A methionine on a helix near the target's C-terminus is the landmark of this site, its flexible, nonpolar side chain surrounded by residues from a loop and two helices of the binder. The target is a DUF1641 domain-containing protein from Paenibacillus, and the binder is a 90-residue minibinder. All structures and binding effects here are predicted, not measured.

Target sequence: MANKITLETIEQYQHQVERKLVTIKDVFDKEYEVEIDNVFVTSKIEKIHKEILEIIAEIHQQTDISEKEAMQILKLLPLLTIREFTDVPIPEKLSFIELVGIVIKLSDGGILEAVHKELPKKELRKIENNKDVNQQVMNAAGQLALVLTNK

Starting binder sequence: SDDDEGEVNLEGAELFTDKSAVLAALLIAYDEPLMFNDEEGLKSAQRKAINVVKKYLKDKKRAKKIVEKIRKAKNFEELIELLEESVEEL

The two are predicted to dock like this:
């Protein structure tokens, strides 16, 4: 049975979405509990979009980025997705270099991949199908390619 | 159609060398499996990489060869390896 949209219906979307609890393992088989949003709300997807734009601007200022470091920056979308939609403690407002450092640590521990495997695929597709986010990820790849080849 | 699908417009790409264009495609292909490591993700990465190579490589003969290699890739490992090799040749 379908319901009517009311003012109360509209206002409820400002509340925190429900989370599921999952268990993941690191590379040493140590178990951790992670809370994951059941629904990836548009305002958080837009926040990710804005942060990617800021990082692209920061890339233009980097003169010493190595190819190894450049390959890590493309893990930003999975990293920012995990920060916004889980309780993994990734700080906000980090510089490009600080983000690369966190990506390396979480990847070395197996945490990045293990948490990402538990993210709801339907909600991940909202991020992939967001043209603005997708465009900015591609712009970041292009800007990195320029930095690495036109020094 | 391949010609119109996935129109790409990268900022600063007017400064691309052919090496830049292939490296951009490689970075896109490297990133995709971190989000979507499945058959749909592979197809998406192939489409994006093809669109970049077609639009931004100036050497049309090389672009055609690279595009055919991208289409033949059966998994992300093959896709990344062929693009890495293509970057090194440039």
């Amino acid at each position: 049975m379908a319901n009517k949209i009311t003012l109360e219906t509209i206002e409820q979307y400002q509340h925190q979405v429900e989370r599921k609890l999952v268990t993941i393992k690191d590379v040493f088989d140590k178990e951790y509990e992670v809370e994951i949003d059941n629904v990836f709300v548009t305002s958080k997807i837009e926040k990710i979009h804005k942060e990617i734009l800021e990082i692209i601007a920061e890339i233009h200022q980097q003169t010493d980025i190595s190819e190894k470091e450049a390959m890590q920056i493309l893990k930003l979308l999975p990293l920012l997705t995990i920060r916004e939609f889980t309780d993994v403690p990734i700080p906000e407002k980090l510089s490009f270099i600080e983000l690369v450092g966190i990506v390396i640590k979480l990847s070395d521990g197996g945490i990045l991949e293990a948490v990402h495997k538990e993210l709801p695929k339907k909600e991940l597709r909202k991020i992939e199908n967001n043209k603005d986010v997708n465009q900015q990820v591609m712009n970041a790849a292009g800007q990195l390619a320029l930095v690495l080849t036109n020094k | 159609s391949d010609d119109d699908e996935g129109e790409v417009n990268l900022e600063g790409a007017e400064l691309f060398t052919d090496k830049s264009a292939v490296l951009a495609a490689l970075l896109i292909a490297y990133d995709e499996p971190l989000m979507f490591n499945d058959e749909e993700g592979l197809k998406s990465a192939q489409r994006k990489a093809i669109n970049v190579v077609k639009k931004y490589l100036k050497d049309k003969k090389r672009a055609k060869k690279i595009v055919e290699k991208i289409r033949k890739a059966k998994n992300f490992e093959e896709l990344i390896e062929l693009l890495e090799e293509s970057v090194e040749e440039l």

That methionine is M138, met at the start by binder V8, L10, I28 and K48. The binder's opening loop follows the target from Q135 to L146, its first helix lies across a largely nonpolar surface that includes M71, L74, L77 and A145, and its second helix faces the polar R125, E128 and N134. Each round alters the template, meaning the best design so far, and is judged against it.

Round 1 makes the change Y30K in the binder's first helix, and it is predicted to be harmful. The tyrosine has no stable contact with the target, whereas the lysine lies against target M71 and L74. Elsewhere, binder M35 loses target H116, binder F36 loses target L124, and the hydrogen bond from binder S44 to target E128 disappears. These losses may outweigh what the lysine adds. The starting design remains the template.

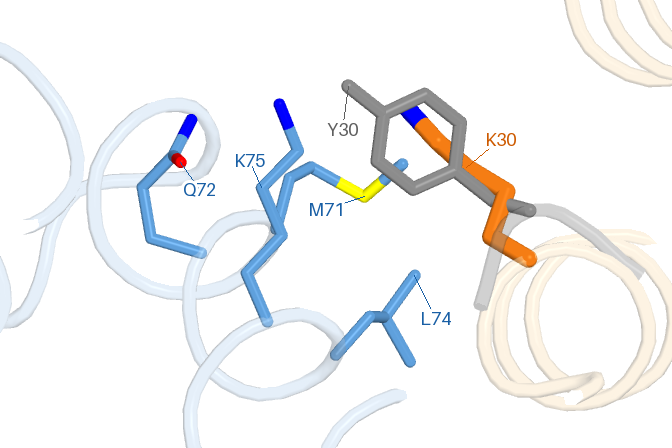
Y30K is shown with target M71, Q72, L74 and K75, with the old side chain in gray, the new one in orange and the target residues in blue. These views use one predicted model apiece and draw its polar contacts as dashes; the text follows the consensus of the predictions, so the two can differ.

Round 2 tries E32Y, also in the first helix, and the prediction is that it helps. The glutamate sits close to target E128, putting two negative charges side by side. Tyrosine instead rests against E128 and forms a hydrogen bond with it, so the gain plausibly comes from trading repulsion for attraction. Binder L34 also shifts from target K75 to L112 and E113. E32Y enters the template.

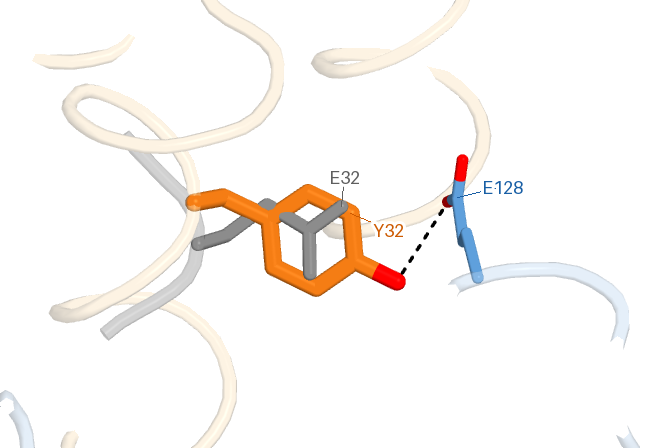
E32Y is shown beside target E128.

In round 3, S20V in the first helix is predicted to be very harmful. The serine forms a hydrogen bond with target T149. Valine touches target A145, L146 and T149 but has no hydroxyl to keep that bond, and binder K19 loses its contact with T149 too. Added nonpolar contact seems a poor substitute for a small polar side chain here, and S20 stays.

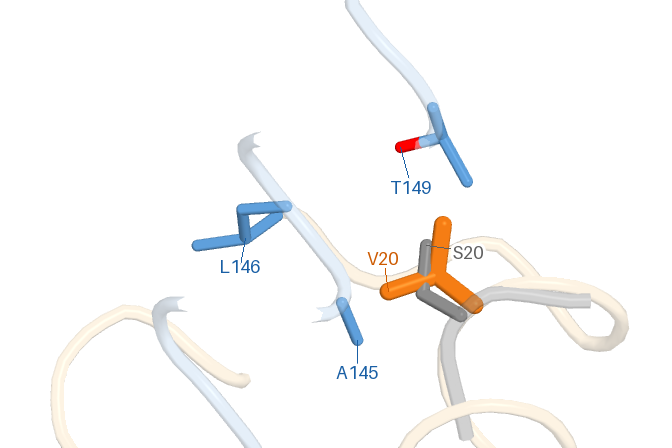
S20V is shown with target A145, L146 and T149.

Round 4 pairs L15F in the opening loop with Y32K, a combination predicted to be harmful. Phenylalanine meets target L146 just as leucine does. Lysine gives up the tyrosine's hydrogen bond and packing with target E128 and finds no lasting partner, despite its complementary charge. Binder K48 also loses its hydrogen bond to target N134. Removing the tyrosine is a likely cost, but the round cannot separate the two changes, and neither is kept.

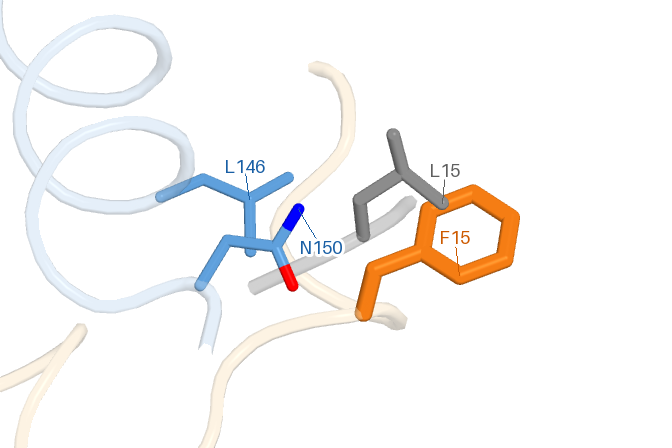
L15F is shown with target L146 and N150.

Round 5 puts N9D in the opening loop and is predicted to be harmless, with no clear gain. Both residues form a backbone hydrogen bond with target Q135, which may explain why the side chain's new charge matters little. Binder V8 slips away from target M138 at no evident cost. The template keeps N9.

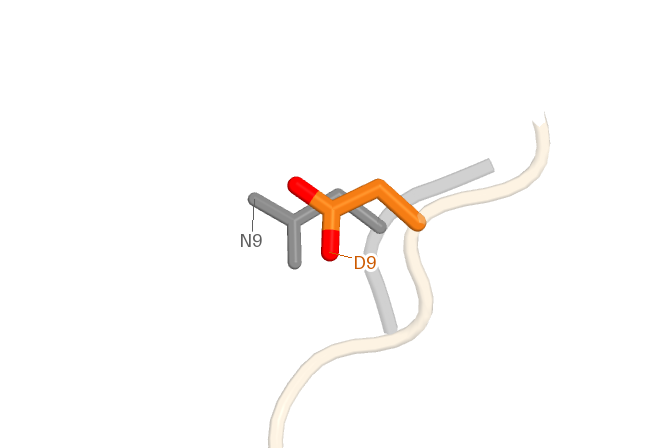
N9D is shown with no target residue near enough to be drawn.

Round 6 shrinks two loop residues with L15A and F36L, and together they are predicted to do harm. Alanine still reaches target L146. At binder position 36, phenylalanine lies against target L124 and E128, while leucine keeps L124 and exchanges E128 for K121. Binder Y30, which touches target M71 in this template, loses that contact. The smaller side chains probably bury less surface, though the cost cannot be assigned to either. Both are dropped.

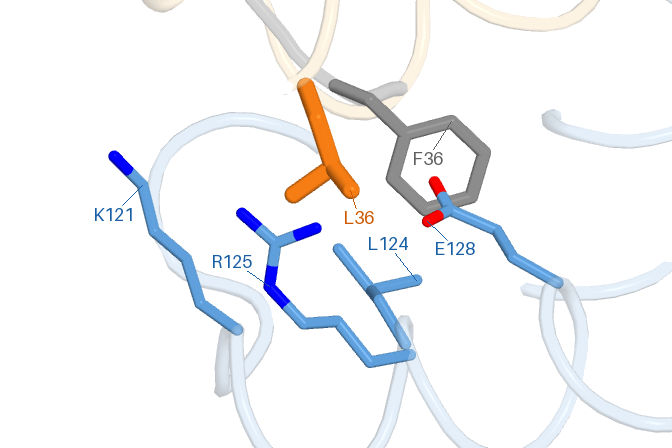
F36L is shown with target K121, L124, R125 and E128.

For round 7, the change is L34I near the end of the first helix, predicted to be harmless. Leucine contacts target P78, L112, E113 and H116; isoleucine keeps P78 and H116 and takes up K75 in place of the others. This patch appears to accept either shape of an equally large nonpolar side chain. With no advantage to the swap, L34 stays.

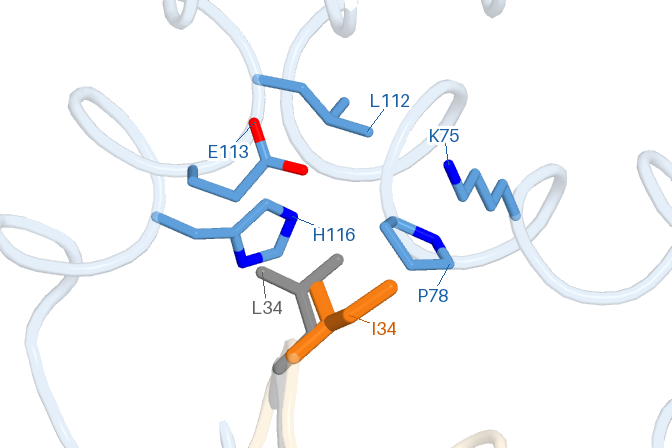
L34I is shown with target K75, P78, L112, E113 and H116.

Round 8 combines D31N in the first helix with E40K in the second, and the predicted effect is neutral. Aspartate lies against target L74 and P78, while asparagine only grazes these and V137. The glutamate's salt bridge to target R125 gives way to a lysine that touches the arginine and brings a like charge close. That looks unfavorable, and the contacts do not explain why the pair is harmless. Neither change is carried forward.

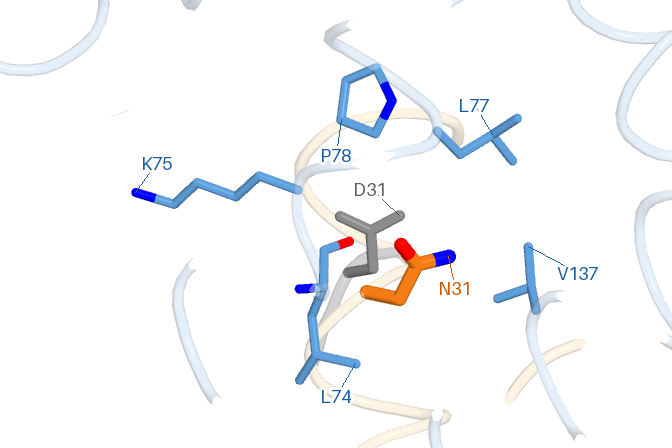
D31N is shown with target L74, K75, L77, P78 and V137.

Round 9 brings F16L to the opening loop, and the prediction is that it is harmful. The phenylalanine ring covers target G142 and L146, but leucine reaches only L146. Glycine leaves a hollow on a helix surface, which a broad ring probably fills better. Nearby, binder S20 still touches target T149 but loses its hydrogen bond. F16 is retained.

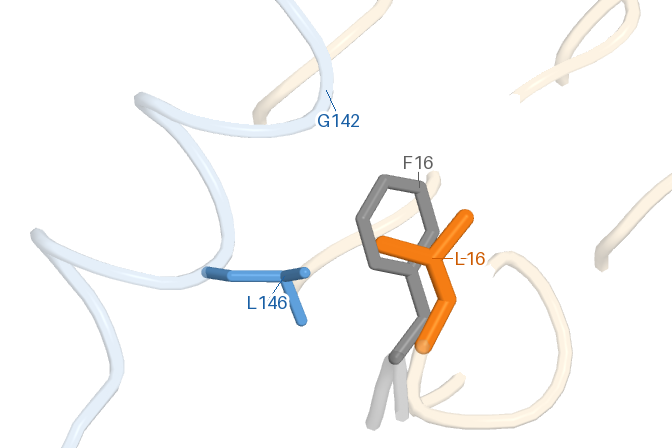
F16L is shown with target G142 and L146.

G12T, in the same loop, is the change in round 10, and it is predicted to be harmful. Glycine only brushes target Q143 and L146, and threonine makes no consistent contact. The larger difference is next door, where binder E11 loses its backbone hydrogen bonds to target N139 and Q143. Glycine may permit a loop shape that the branched threonine cannot adopt, so a residue can matter while hardly touching the target. The template keeps G12.

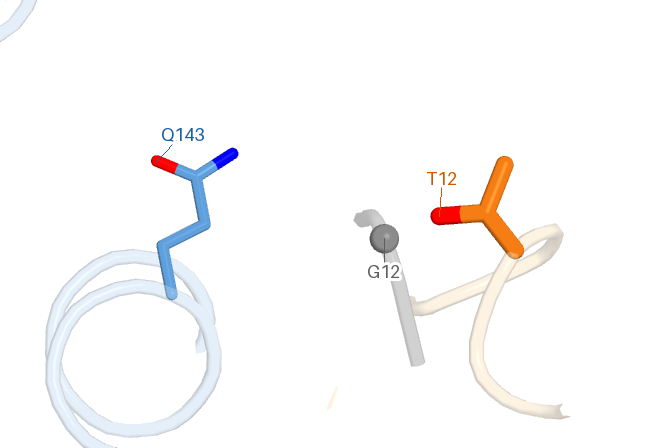
G12T is shown near target Q143.

Round 11 tests L27F in the middle of the first helix, a change predicted to be helpful. Leucine sits among target M71, L74, A141, L144 and A145. Phenylalanine keeps all of these and extends to L148, suggesting that this nonpolar pocket between target helices has room that the larger ring fills. L27F joins E32Y in the template.

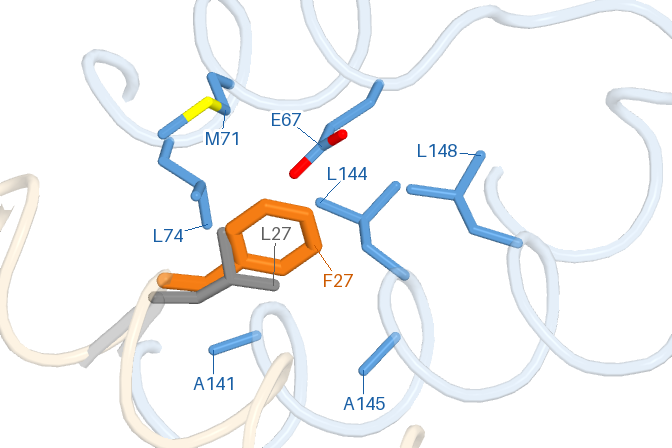
L27F is shown with target E67, M71, L74, A141, L144, A145 and L148.

In round 12, M35Y at the end of the first helix is predicted to do considerable harm. Methionine fits against target L77, P78 and H116, whereas tyrosine holds only L77. Binder L23 also loses target L148. A flexible chain can probably follow this recess in a way that a rigid ring with a polar tip cannot. M35 remains.

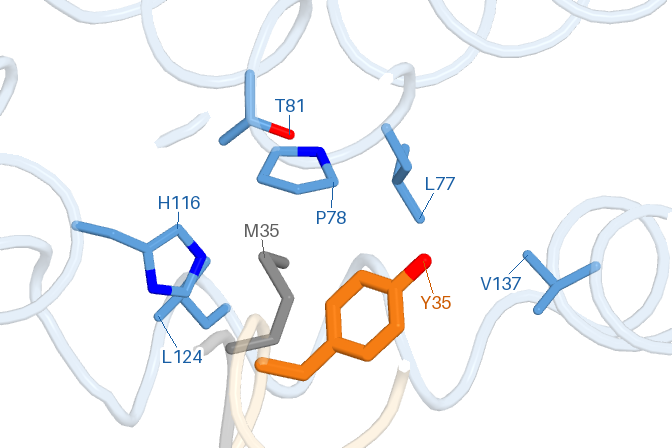
M35Y is shown with target L77, P78, T81, H116, L124 and V137.

Round 13 places K19V and L34V at opposite ends of the first helix, and the pair is predicted to be very harmful. In the template, K19 touches target T149, and L34 meets target P78, L112, E113 and H116. The variant cannot be placed reliably on the target, so there are no new contacts to interpret. Valine is shorter than either residue and less favorable in a helix, but that explanation is tentative, and either change could be responsible. Both are discarded.

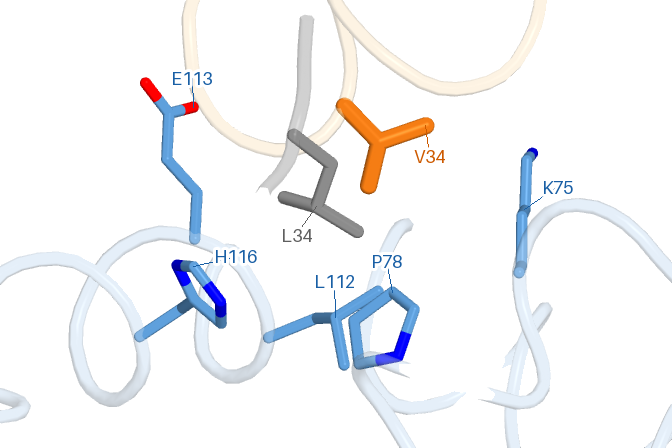
L34V is shown with target K75, P78, L112, E113 and H116.

Round 14 alters neighbors in the first helix with Y30K and D31F, which together are predicted to be very helpful. Lysine keeps the tyrosine's contact with target M71 and adds a salt bridge to target E67. The aspartate only skims target L74, K75 and P78 in this template, while phenylalanine settles against the nonpolar L74, L77 and V137. Binder F27 gains target A70, and binder L34 moves from target P78, L112 and E113 to L74.

Replacing a charge with a ring beside nonpolar surface makes chemical sense, as does the new charge pair. However, Y30K alone is predicted to be harmful in round 1, on a different template and without that bridge, and D31F is never tried alone. The lysine's value may depend on its neighbors, so the credit belongs to the pair. Both changes enter the template.

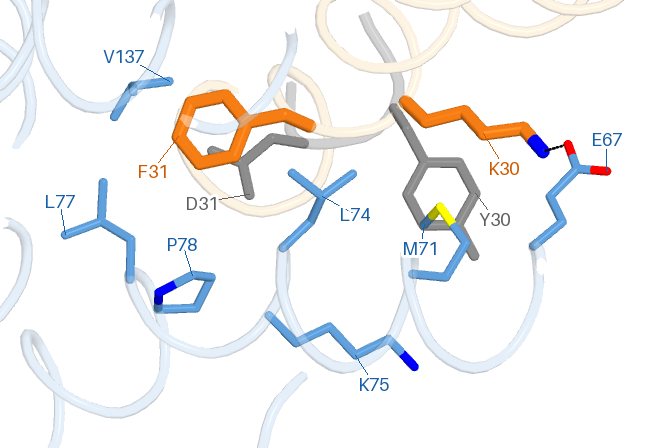
D31F and Y30K are shown with target E67, M71, L74, K75, L77, P78 and V137.

Round 15 tries F16H in the opening loop, and the predicted harm is large. Where phenylalanine covers target G142 and L146, histidine makes only glancing contact with L146. The hydrogen bond from binder S20 to target T149 is lost, as with F16L, and so is the salt bridge from binder K30 to target E67. Leucine is nonpolar but lacks a ring, and histidine has a smaller, more polar one, so the position seems to need both breadth and nonpolar character. The template is unchanged.

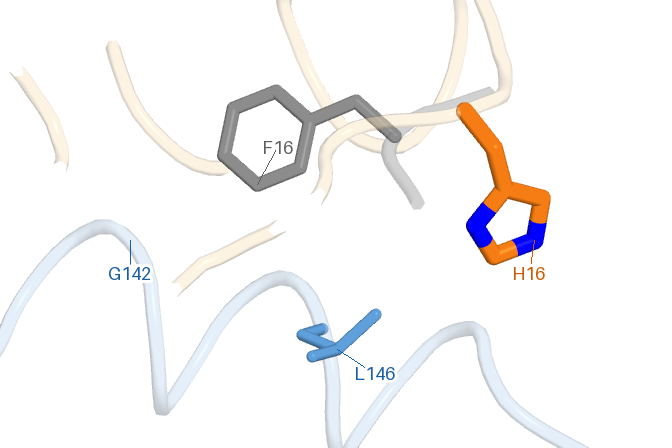
F16H is shown with target G142 and L146.

The best design overall comes from round 14 and carries L27F, Y30K, D31F and E32Y. It is predicted to be far better than the start, and its interface is modelled with confidence.

Final binder sequence: SDDDEGEVNLEGAELFTDKSAVLAALFIAKFYPLMFNDEEGLKSAQRKAINVVKKYLKDKKRAKKIVEKIRKAKNFEELIELLEESVEEL

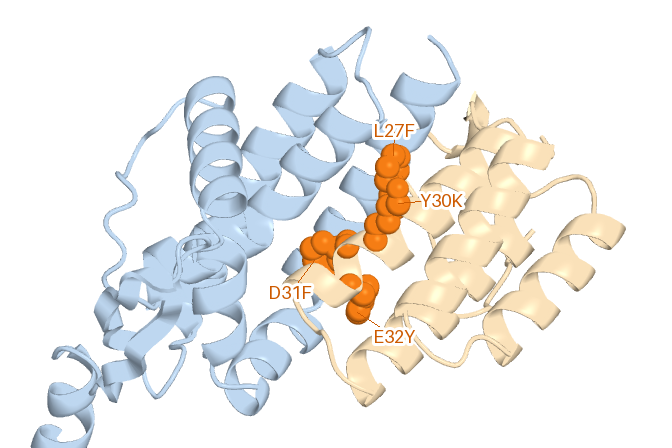
The whole final complex is shown with the target in pale blue, the binder in pale orange and the side chains that differ from the start as orange spheres.

Against this target, the predictions favor a first helix with a broad nonpolar face. Binder F27 fills the pocket around target L74, A141 and L148, with binder L23 alongside, and binder F31 covers target L74, L77 and V137. F31 is supported together with K30, which pairs with target E67. Near target H116, binder position 34 takes leucine or isoleucine, and position 35 prefers flexible methionine. Binder L10, I28 and K48 stay around target M138, though no round tests them.

Around that core, the predictions favor tyrosine at binder position 32 against target E128, serine at 20 for its hydrogen bond to target T149, phenylalanine at 16 over target G142, and glycine at 12 beside the loop's backbone hydrogen bonds. They argue against glutamate at 32, valine at 20, leucine or histidine at 16, threonine at 12 and tyrosine at 35. The pairs L15F with Y32K, L15A with F36L, and K19V with L34V are also disfavored. Added bulk is favored where it fills nonpolar space on the target and leaves the neighboring hydrogen bonds intact.